Mutational analysis of a minibinder against a SET domain-containing protein

The target is a SET domain-containing protein from unclassified Aureispira.

Target sequence: MSQQIPHIFVAHSTLHGQGVFTGAKINAGSIIEICPILYLPKNDIVALQTTIINDYYFEWGTNLDAGALALGYGSIYNHSFKPNAYYNVDMENNTLSIYALRTITPGDEITINYNGDPEDDSPLWFESK

Starting binder sequence: EIKLYFAYPSRGGESYFKKKLKEYKENGEYDKAEEYLREKVERFNKYGNKVSYESLKEVFDKL

Computed backbone of the complex, before any changes:
């Protein structure tokens, strides 16, 4: 299943490259997007290390040694340690879903915490702005 | 059947979760690893991921 609410869009982000933004208010707790994933077997991850896809997939699978490219806008959401959204995964149905953590104002960038927990301040494994 | 887990964006590297677990294993700090895993179970499930201690322990065991 896939779903994307109206009025979200991709644009240049001051955080990183492109980001996902909203043109309309999004209420706390509401679903923003249900992203189907493209599953990347372990051997594909090795082959993709020299490509731009290496920057966009999620660690995936029961041992976190496979990957998933989240479709829709799922691989474009940027990180924040003070996010306005969170994500979860459903590996039985191969989806990654984005939810509003709090009310999101029109014009705001929608951000998640890449540690999988909106309150986790663990350091990232990459440089962020 | 694939159990439900959580996921991390790669952004060209390995998640802090896996790095920390590898560190605990290399240092023989199994009590710290268990505490970390149990904390993660609570945190991930709070946000709609359906993980168990056993599922995260399996990741640790195979690192």
């Amino acid at each position: 299943m896939s779903q994307q609410i109206p009025h979200i869009f991709v644009a240049h982000s001051t955080l990183h490259g492109q980001g996902v933004f909203t043109g309309a208010k999004i209420n706390a707790g509401s679903i923003i997007e249900i992203c189907p994933i493209l599953y990347l077997p372990k051997n594909d991850i090795v082959a993709l290390q020299t490509t731009i896809i290496n920057d966009y997939y999620f660690e995936w699978g029961t041992n976190l040694d496979a990957g998933a490219l989240a479709l829709g806008y799922g691989s474009i959401y940027n990180h924040s340690f003070k996010p306005n959204a969170y994500y979860n995964v459903d590996m039985e149905n191969n989806t990654l879903s984005i939810y509003a953590l709090r009310t999101i104002t029109p014009g705001d960038e929608i951000t998640i915490n890449y540690n999988g927990d909106p309150e986790d301040d663990s350091p990232l494994w990459f440089e962020s702005k | 059947e694939i159990k439900l887990y959580f996921a991390y964006p790669s952004r060209g590297g390995e998640s802090y979760f896996k790095k920390k677990l590898k560190e605990y294993k290399e240092n023989g700090e199994y009590d710290k690893a268990e505490e970390y895993l149990r904390e993660k179970v609570e945190r991930f499930n709070k946000y709609g991921n359906k993980v168990s201690y056993e599922s995260l322990k399996e990741v640790f065991d195979k690192l």

All structures and binding outcomes described here are computed predictions, and none comes from an experiment.

1. The first candidate carries E26K + F44L. Binder E26, in helix 1, has no lasting contact with the target, while F44, in helix 2, grazes target N115 and G116. The predicted complex is about as tight as that of the starting design, which remains the running best. K26 also stays clear of the target, and L44 rests against target G116, suggesting that an aliphatic side chain can stand in for the ring.

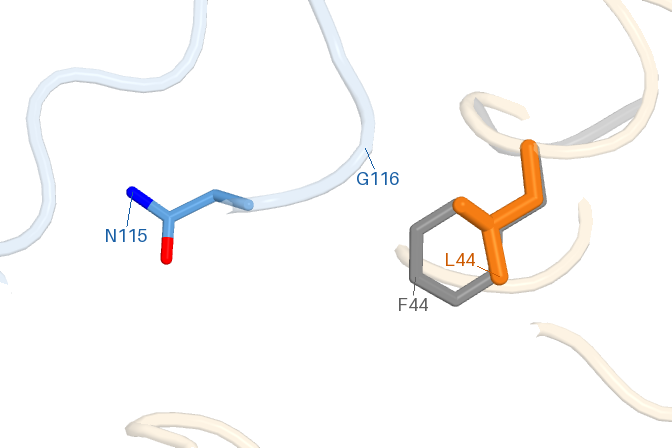
Binder mutation F44L, with the old side chain in gray, the new one in orange and target N115 and G116 in blue. Only one of the repeated predictions is pictured each time, with dashes for its possible hydrogen bonds; the text goes by what most predictions agree on, which may be fewer bonds.

2. L4K + G48S + N49Y alters three loop residues. Binder L4 lies against target M91, G48 brushes target N88, and N49 contacts that same residue while hydrogen bonding to the backbone of target V89. Swapping in these mutations is predicted to leave a far weaker binder, and they are dropped. The model cannot place this candidate reliably, so there are no new contacts to explain the loss.

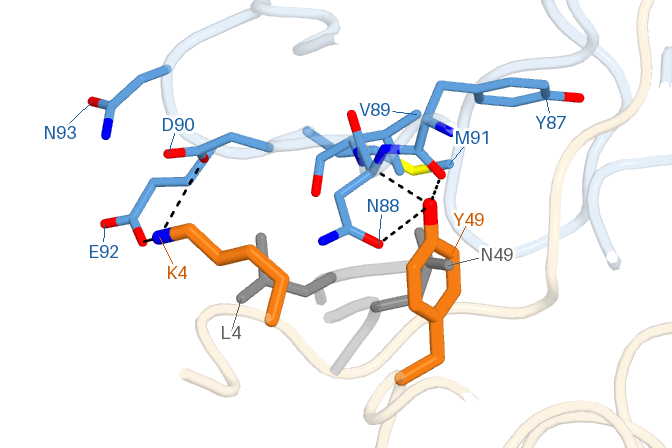
Binder mutations N49Y and L4K beside target residues Y87 to N93.

3. In Y8F + K19R, the original loop residue Y8 pairs its backbone with target E59 and touches target L64, N115 and W125. K19, in helix 1, has no steady partner. The predicted binding verdict is favorable, and this candidate becomes the running best. F8 keeps the backbone pairing and the contacts with target L64 and N115, while R19 hydrogen bonds to the backbone of target P123. The tyrosine hydroxyl appears dispensable and arginine's reach may help, although the two effects are not separated.

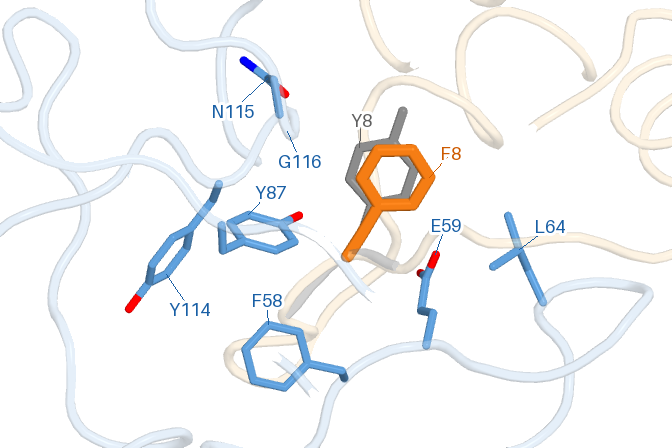
Binder mutation Y8F among target residues including E59, L64 and N115.

4. The next candidate is Y47R + E58S. Binder Y47, in helix 2, lies against target Y86 and P118 and bonds through its backbone to target N88; E58, in helix 3, only skims target N63. Predicted binding is severely impaired, and neither mutation is kept. R47 retains target N88 and P118 but loses Y86, and S58 hydrogen bonds to target N63. Binder R43 also loses its salt bridge to target E119. A flexible, charged side chain may be a poor substitute for a ring on this aromatic and proline surface.

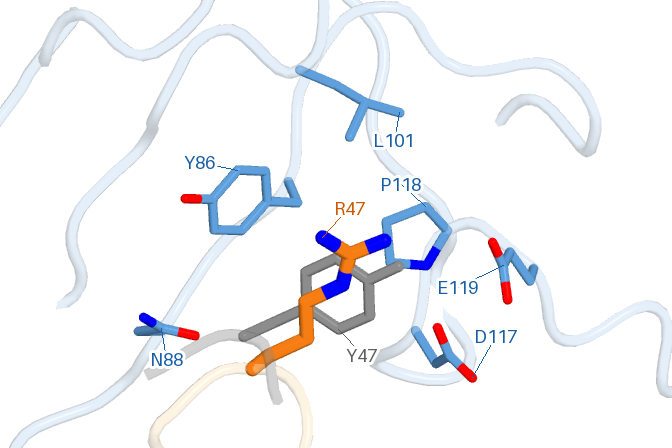
Binder mutation Y47R with target Y86, N88, P118 and E119.

5. Y16R + R43A changes two helices. Binder Y16, in helix 1, contacts target S122 and P123, and R43, in helix 2, forms salt bridges with target D117 and E119. The modelled complex is much looser than with the running best, which stands. R16 finds no stable partner, A43 scarcely reaches target D117, and the binder shifts on the target. Removing a positive charge from this acidic loop is a plausible cause, though Y16R may contribute.

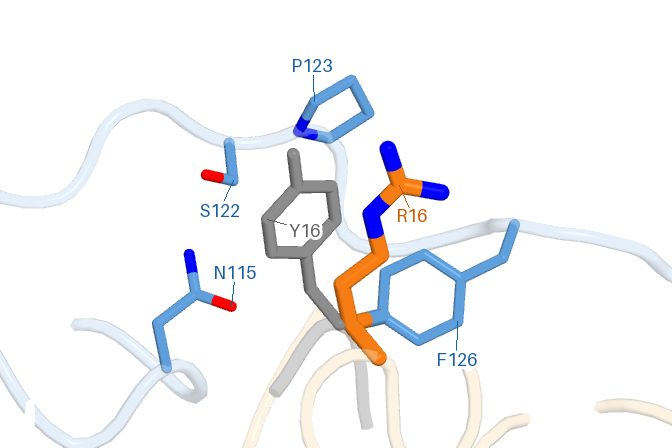
Binder mutation Y16R near target N115, S122, P123 and F126.

6. A7L + Y16T + R19M follows. Binder loop residue A7 sits against target F58 and W60, Y16 meets target S122 and P123, and R19 bonds to the backbone of target P123. These substitutions are expected to give a weaker binder and are set aside. L7 keeps a backbone hydrogen bond to target Y87 but loses both aromatic contacts, T16 bonds to target N115, and M19 disengages. Leucine may be too large for the alanine site, and methionine cannot donate arginine's hydrogen bond.

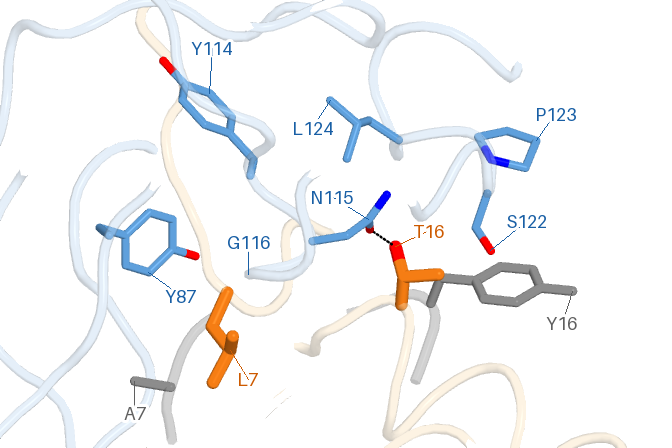
Binder mutations A7L and Y16T, with the old binder laid onto the new pose, near target Y87, N115, S122 and P123.

7. L4N + S10A affects the binder's first loop. In the running best, L4 touches target T62 and L64, while S10 hydrogen bonds to the backbones of target N54 and Y57. The computed verdict on binding is favorable, and both mutations are carried forward. N4 bonds to the backbone of target T62. A10 gives up the hydroxyl's bonds but keeps its backbone pairing with target Y57, and binder R11 gains a bond to the backbone of target S75. The new polar contacts may outweigh those lost, but neither mutation can be credited alone.

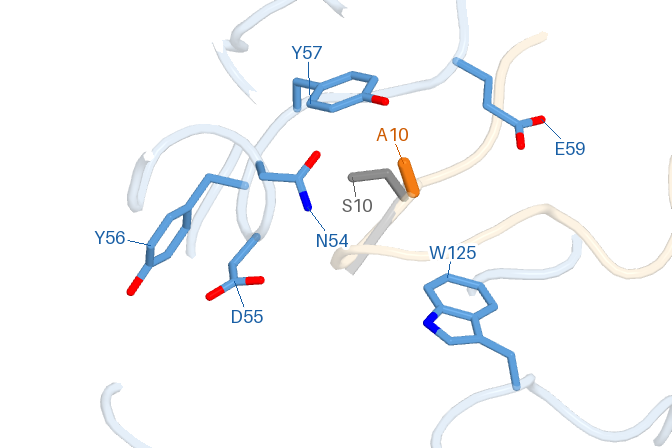
Binder mutation S10A with target N54, Y57, E59 and W125.

8. N4H + A10V revisits these positions, where binder N4 bonds to target T62 and A10 pairs with target Y57. Predicted binding is roughly preserved, and the running best is unchanged. H4 moves to target M91, while V10 touches target E59 and loses the backbone pairing. Binder F6 exchanges target L64 for Y87 and G116, so new packing may offset the missing hydrogen bonds.

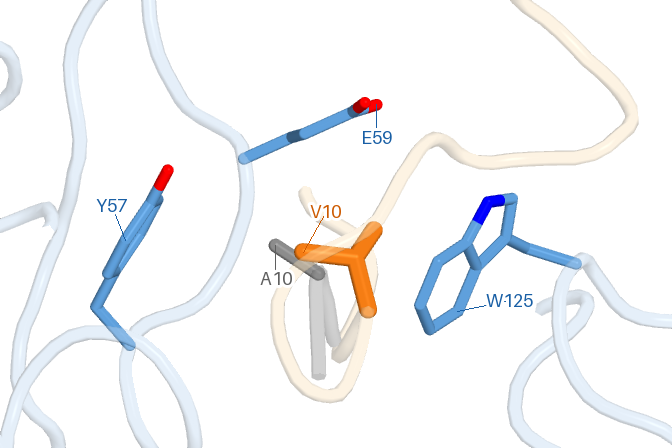
Binder mutation A10V beside target Y57, E59 and W125.

9. A10V + Y16P again replaces the alanine paired with target Y57, along with the tyrosine lying on target S122 and P123. The complex is predicted to be looser than with the running best, so the pair is discarded. V10 keeps the pairing and adds target F58, E59 and W125, while P16 meets target L124 and W125. However, binder N4, R11 and S15 each lose a hydrogen bond. The combination may disturb the surrounding loop, without either mutation being clearly responsible.

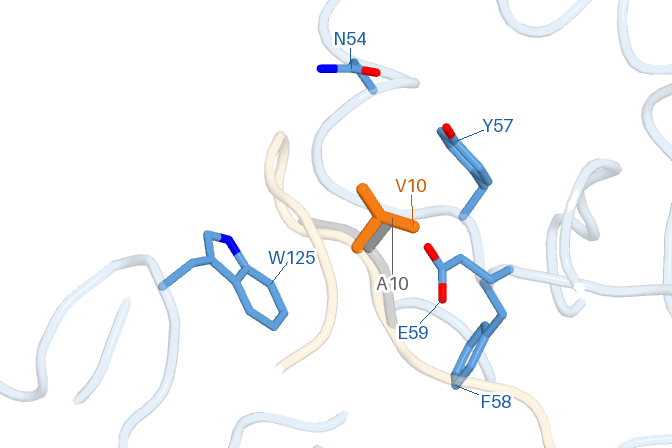
Binder mutation A10V among target N54, Y57, F58, E59 and W125.

10. Y5N + F44L + E58K spans three regions. Binder loop residue Y5 contacts target V89, M91 and E92, hydrogen bonding to the last. F44 grazes target N115 and G116, and E58 grazes target N63. The swap is predicted to yield a stronger binder, which becomes the running best. N5 keeps target V89 and M91 and bonds to the latter's backbone, L44 meets target G116, and K58 meets target T62. Binder K46 and Y47 also engage target E119, and K40 bonds to the backbone of target N115. Since F44L appeared earlier without benefit, the gain may lie with the other two mutations or the combination.

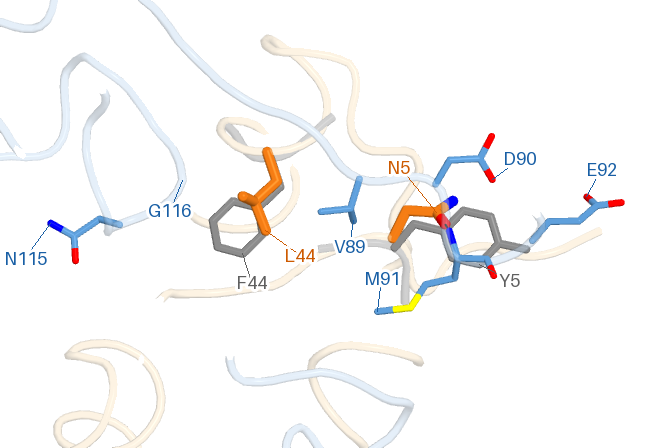
Binder mutations Y5N and F44L with target V89, M91, E92, N115 and G116.

11. In P9H + K18R, the original loop proline rests on target F58 and Y114, and K18, in helix 1, touches target L64 and bonds to its backbone. The predicted verdict is strongly unfavorable, and the running best stands. H9 adds target Y56 and a backbone bond with target Y114, while R18 leaves target L64 for a salt bridge with E59. Binder A7 loses target F58, and R11 no longer lies against target Y114. Proline's rigidity may hold this loop in a shape that the added contacts cannot make up for.

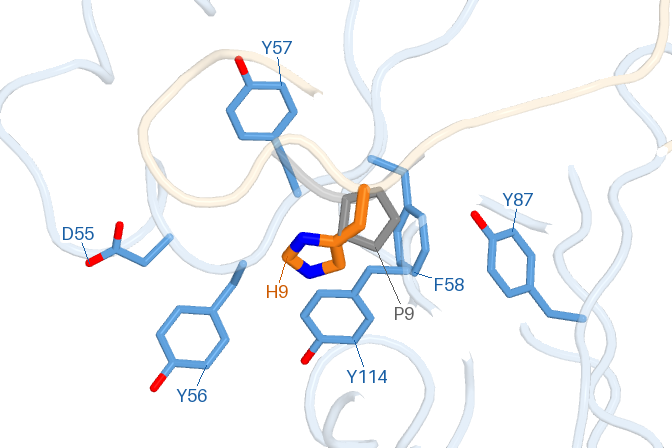
Binder mutation P9H near target Y56, F58 and Y114.

12. F8M + A10R + G12W replaces three loop residues whose backbones pair with target E59, Y57 and N54, respectively. Modelled binding is greatly impaired, and the candidate is rejected. M8 keeps its pairing but loses target L64, R10 adds side-chain bonds to target N54 and Y57, and W12 trades its backbone bond for contact with target W125. Losing the ring at position 8 and adding bulk to a closely paired loop are both possible causes.

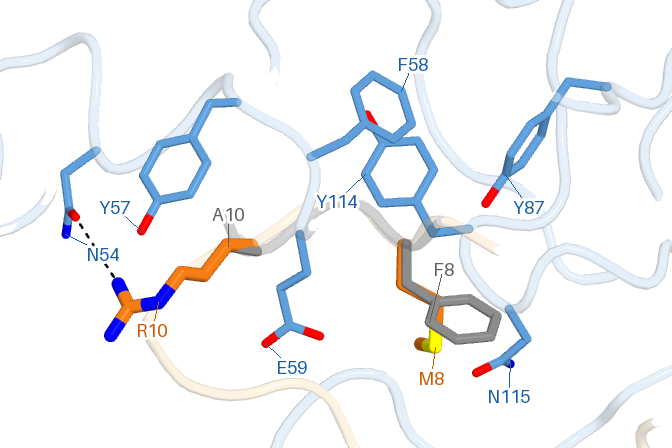
Binder mutations F8M and A10R with target N54, Y57, E59 and N115.

13. R43G + L44Q changes neighbors in helix 2, where R43 forms salt bridges with target D117 and E119 and L44 touches target G116. The computed complex is much looser than with the running best, and neither mutation is retained. G43 hardly contacts target D117, and Q44 bonds to the backbone of target N115 as binder K40 loses its own bond there. This second large loss on removing R43 points to its charge pairing, although glycine may also destabilize the helix.

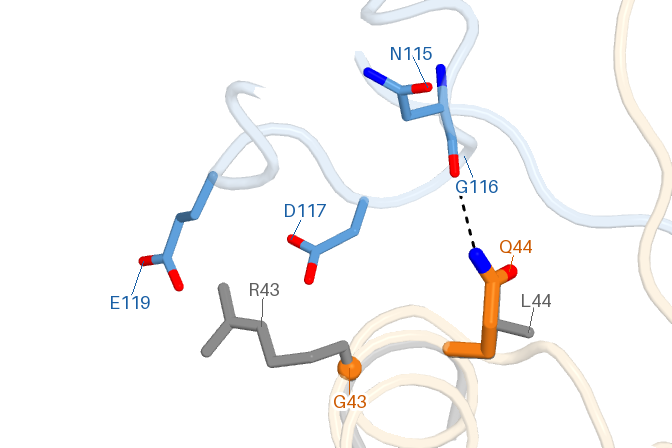
Binder mutations L44Q and R43G beside target N115, G116, D117 and E119.

14. N5H + K58R replaces the asparagine bonded to the backbone of target M91 and the lysine resting on target T62. These mutations are expected to leave a weaker binder and are not adopted. H5 touches target M91 and E92 without the backbone bond, and R58 only brushes target T62 and N63. Binder K46 and Y47 also lose their bonds to target E119, so the cost may be spread over several polar contacts.

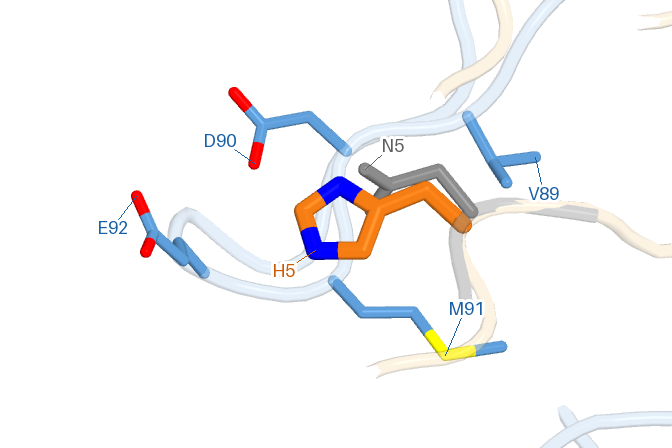
Binder mutation N5H beside target V89, D90, M91 and E92.

15. For E14N + L44Y + K46S, the starting contacts are light ones from loop residue E14 to target E59 and W125, packing of L44 against target G116, and a salt bridge from K46, in helix 2, to target E119. The computed verdict is strongly unfavorable, leaving the running best in place. N14 remains peripheral and Y44 still meets target G116, but S46 disengages. The binder shifts, and its F8 loses target L64. The missing salt bridge and the displacement may together explain the decline.

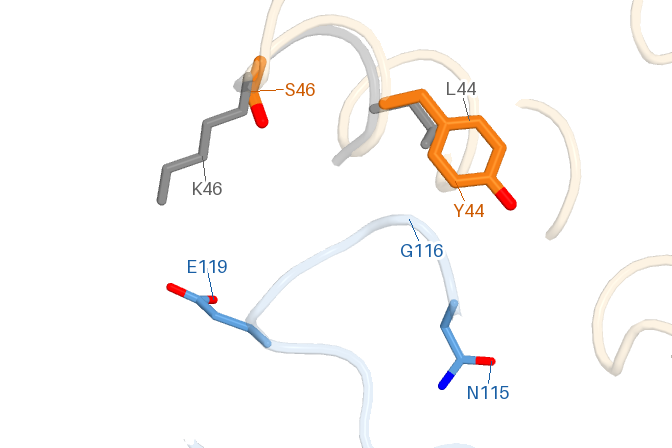
Binder mutations L44Y and K46S with target N115, G116 and E119.

16. Y16P + E26K combines two helix 1 mutations seen in separate candidates. Binder Y16 lies on target S122 and P123, and E26 has no persistent contact. Predicted binding is improved, making this the running best. P16 settles against target L124, while K26 stays off the interface. Binder A7, F8 and A10 gain contacts with target V89, G116 and E59, respectively. Proline may suit the start of the helix and help seat the preceding loop. Its earlier showing alongside A10V suggests that any benefit depends on context.

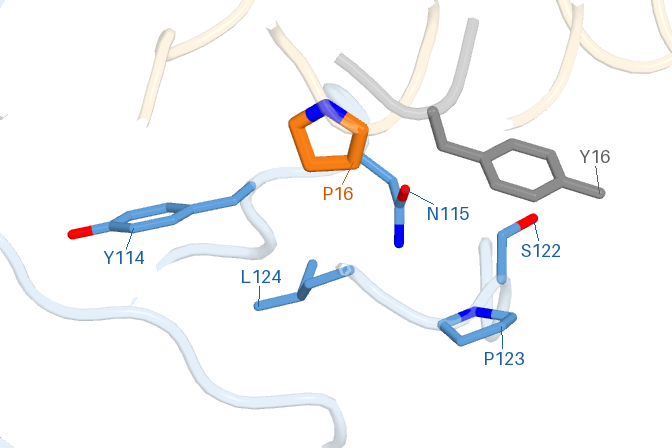
Binder mutation Y16P near target S122, P123 and L124.

17. K46M + Y47F alters two binder residues that engage target E119, K46 through a salt bridge and Y47 through a hydrogen bond. The predicted complex is looser than with the running best, and the pair is dropped. M46 has no stable contact, while F47 keeps target Y86, N88 and P118 but loses E119. Because the ring's other contacts survive, the lost polar bonds to this glutamate are the likely cause.

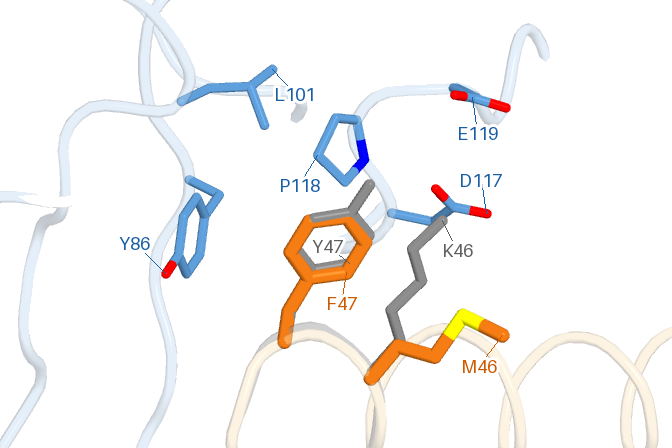
Binder mutations Y47F and K46M with target Y86, P118 and E119.

The best design overall is candidate 16, which carries L4N + Y5N + Y8F + S10A + Y16P + K19R + E26K + F44L + E58K. Its interface is modelled with confidence, and it is predicted to bind far better than the starting design.

Final binder sequence: EIKNNFAFPARGGESPFKRKLKEYKKNGEYDKAEEYLREKVERLNKYGNKVSYESLKKVFDKL

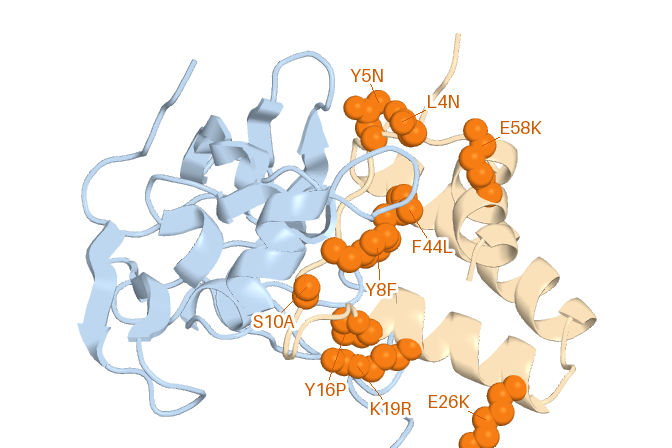
The final complex, with the target in pale blue, the binder in pale orange and side chains that differ from the start as orange spheres.

The predictions favor a binder whose loop at positions 7 to 12 forms backbone hydrogen bonds with target Y57, E59 and Y87. The preferred side chains are a small A7 against target W60 and V89, an aromatic F8 against target L64 and N115, a rigid P9 against target F58 and Y114, and small residues at 10 and 12. Between these last two, binder R11 lies along target Y56 and Y114. On either side of this stretch, short polar asparagines at 4 and 5 bond to target T62 and M91, while binder P16 and R19 engage target L124 and binder K18 holds target L64.

Helix 2 supplies the other main anchor. Here the predictions favor positive charges at binder positions 40, 43 and 46, facing target D117, E119 and D120, and a tyrosine at 47 that both covers target Y86 and P118 and bonds to target E119. Because every candidate combines mutations, these preferences for individual positions remain inferences. The changes to avoid are those that accompany weaker predicted binding: removing the charges on helix 2, replacing binder P9 or Y47, and putting large side chains at the loop's small positions.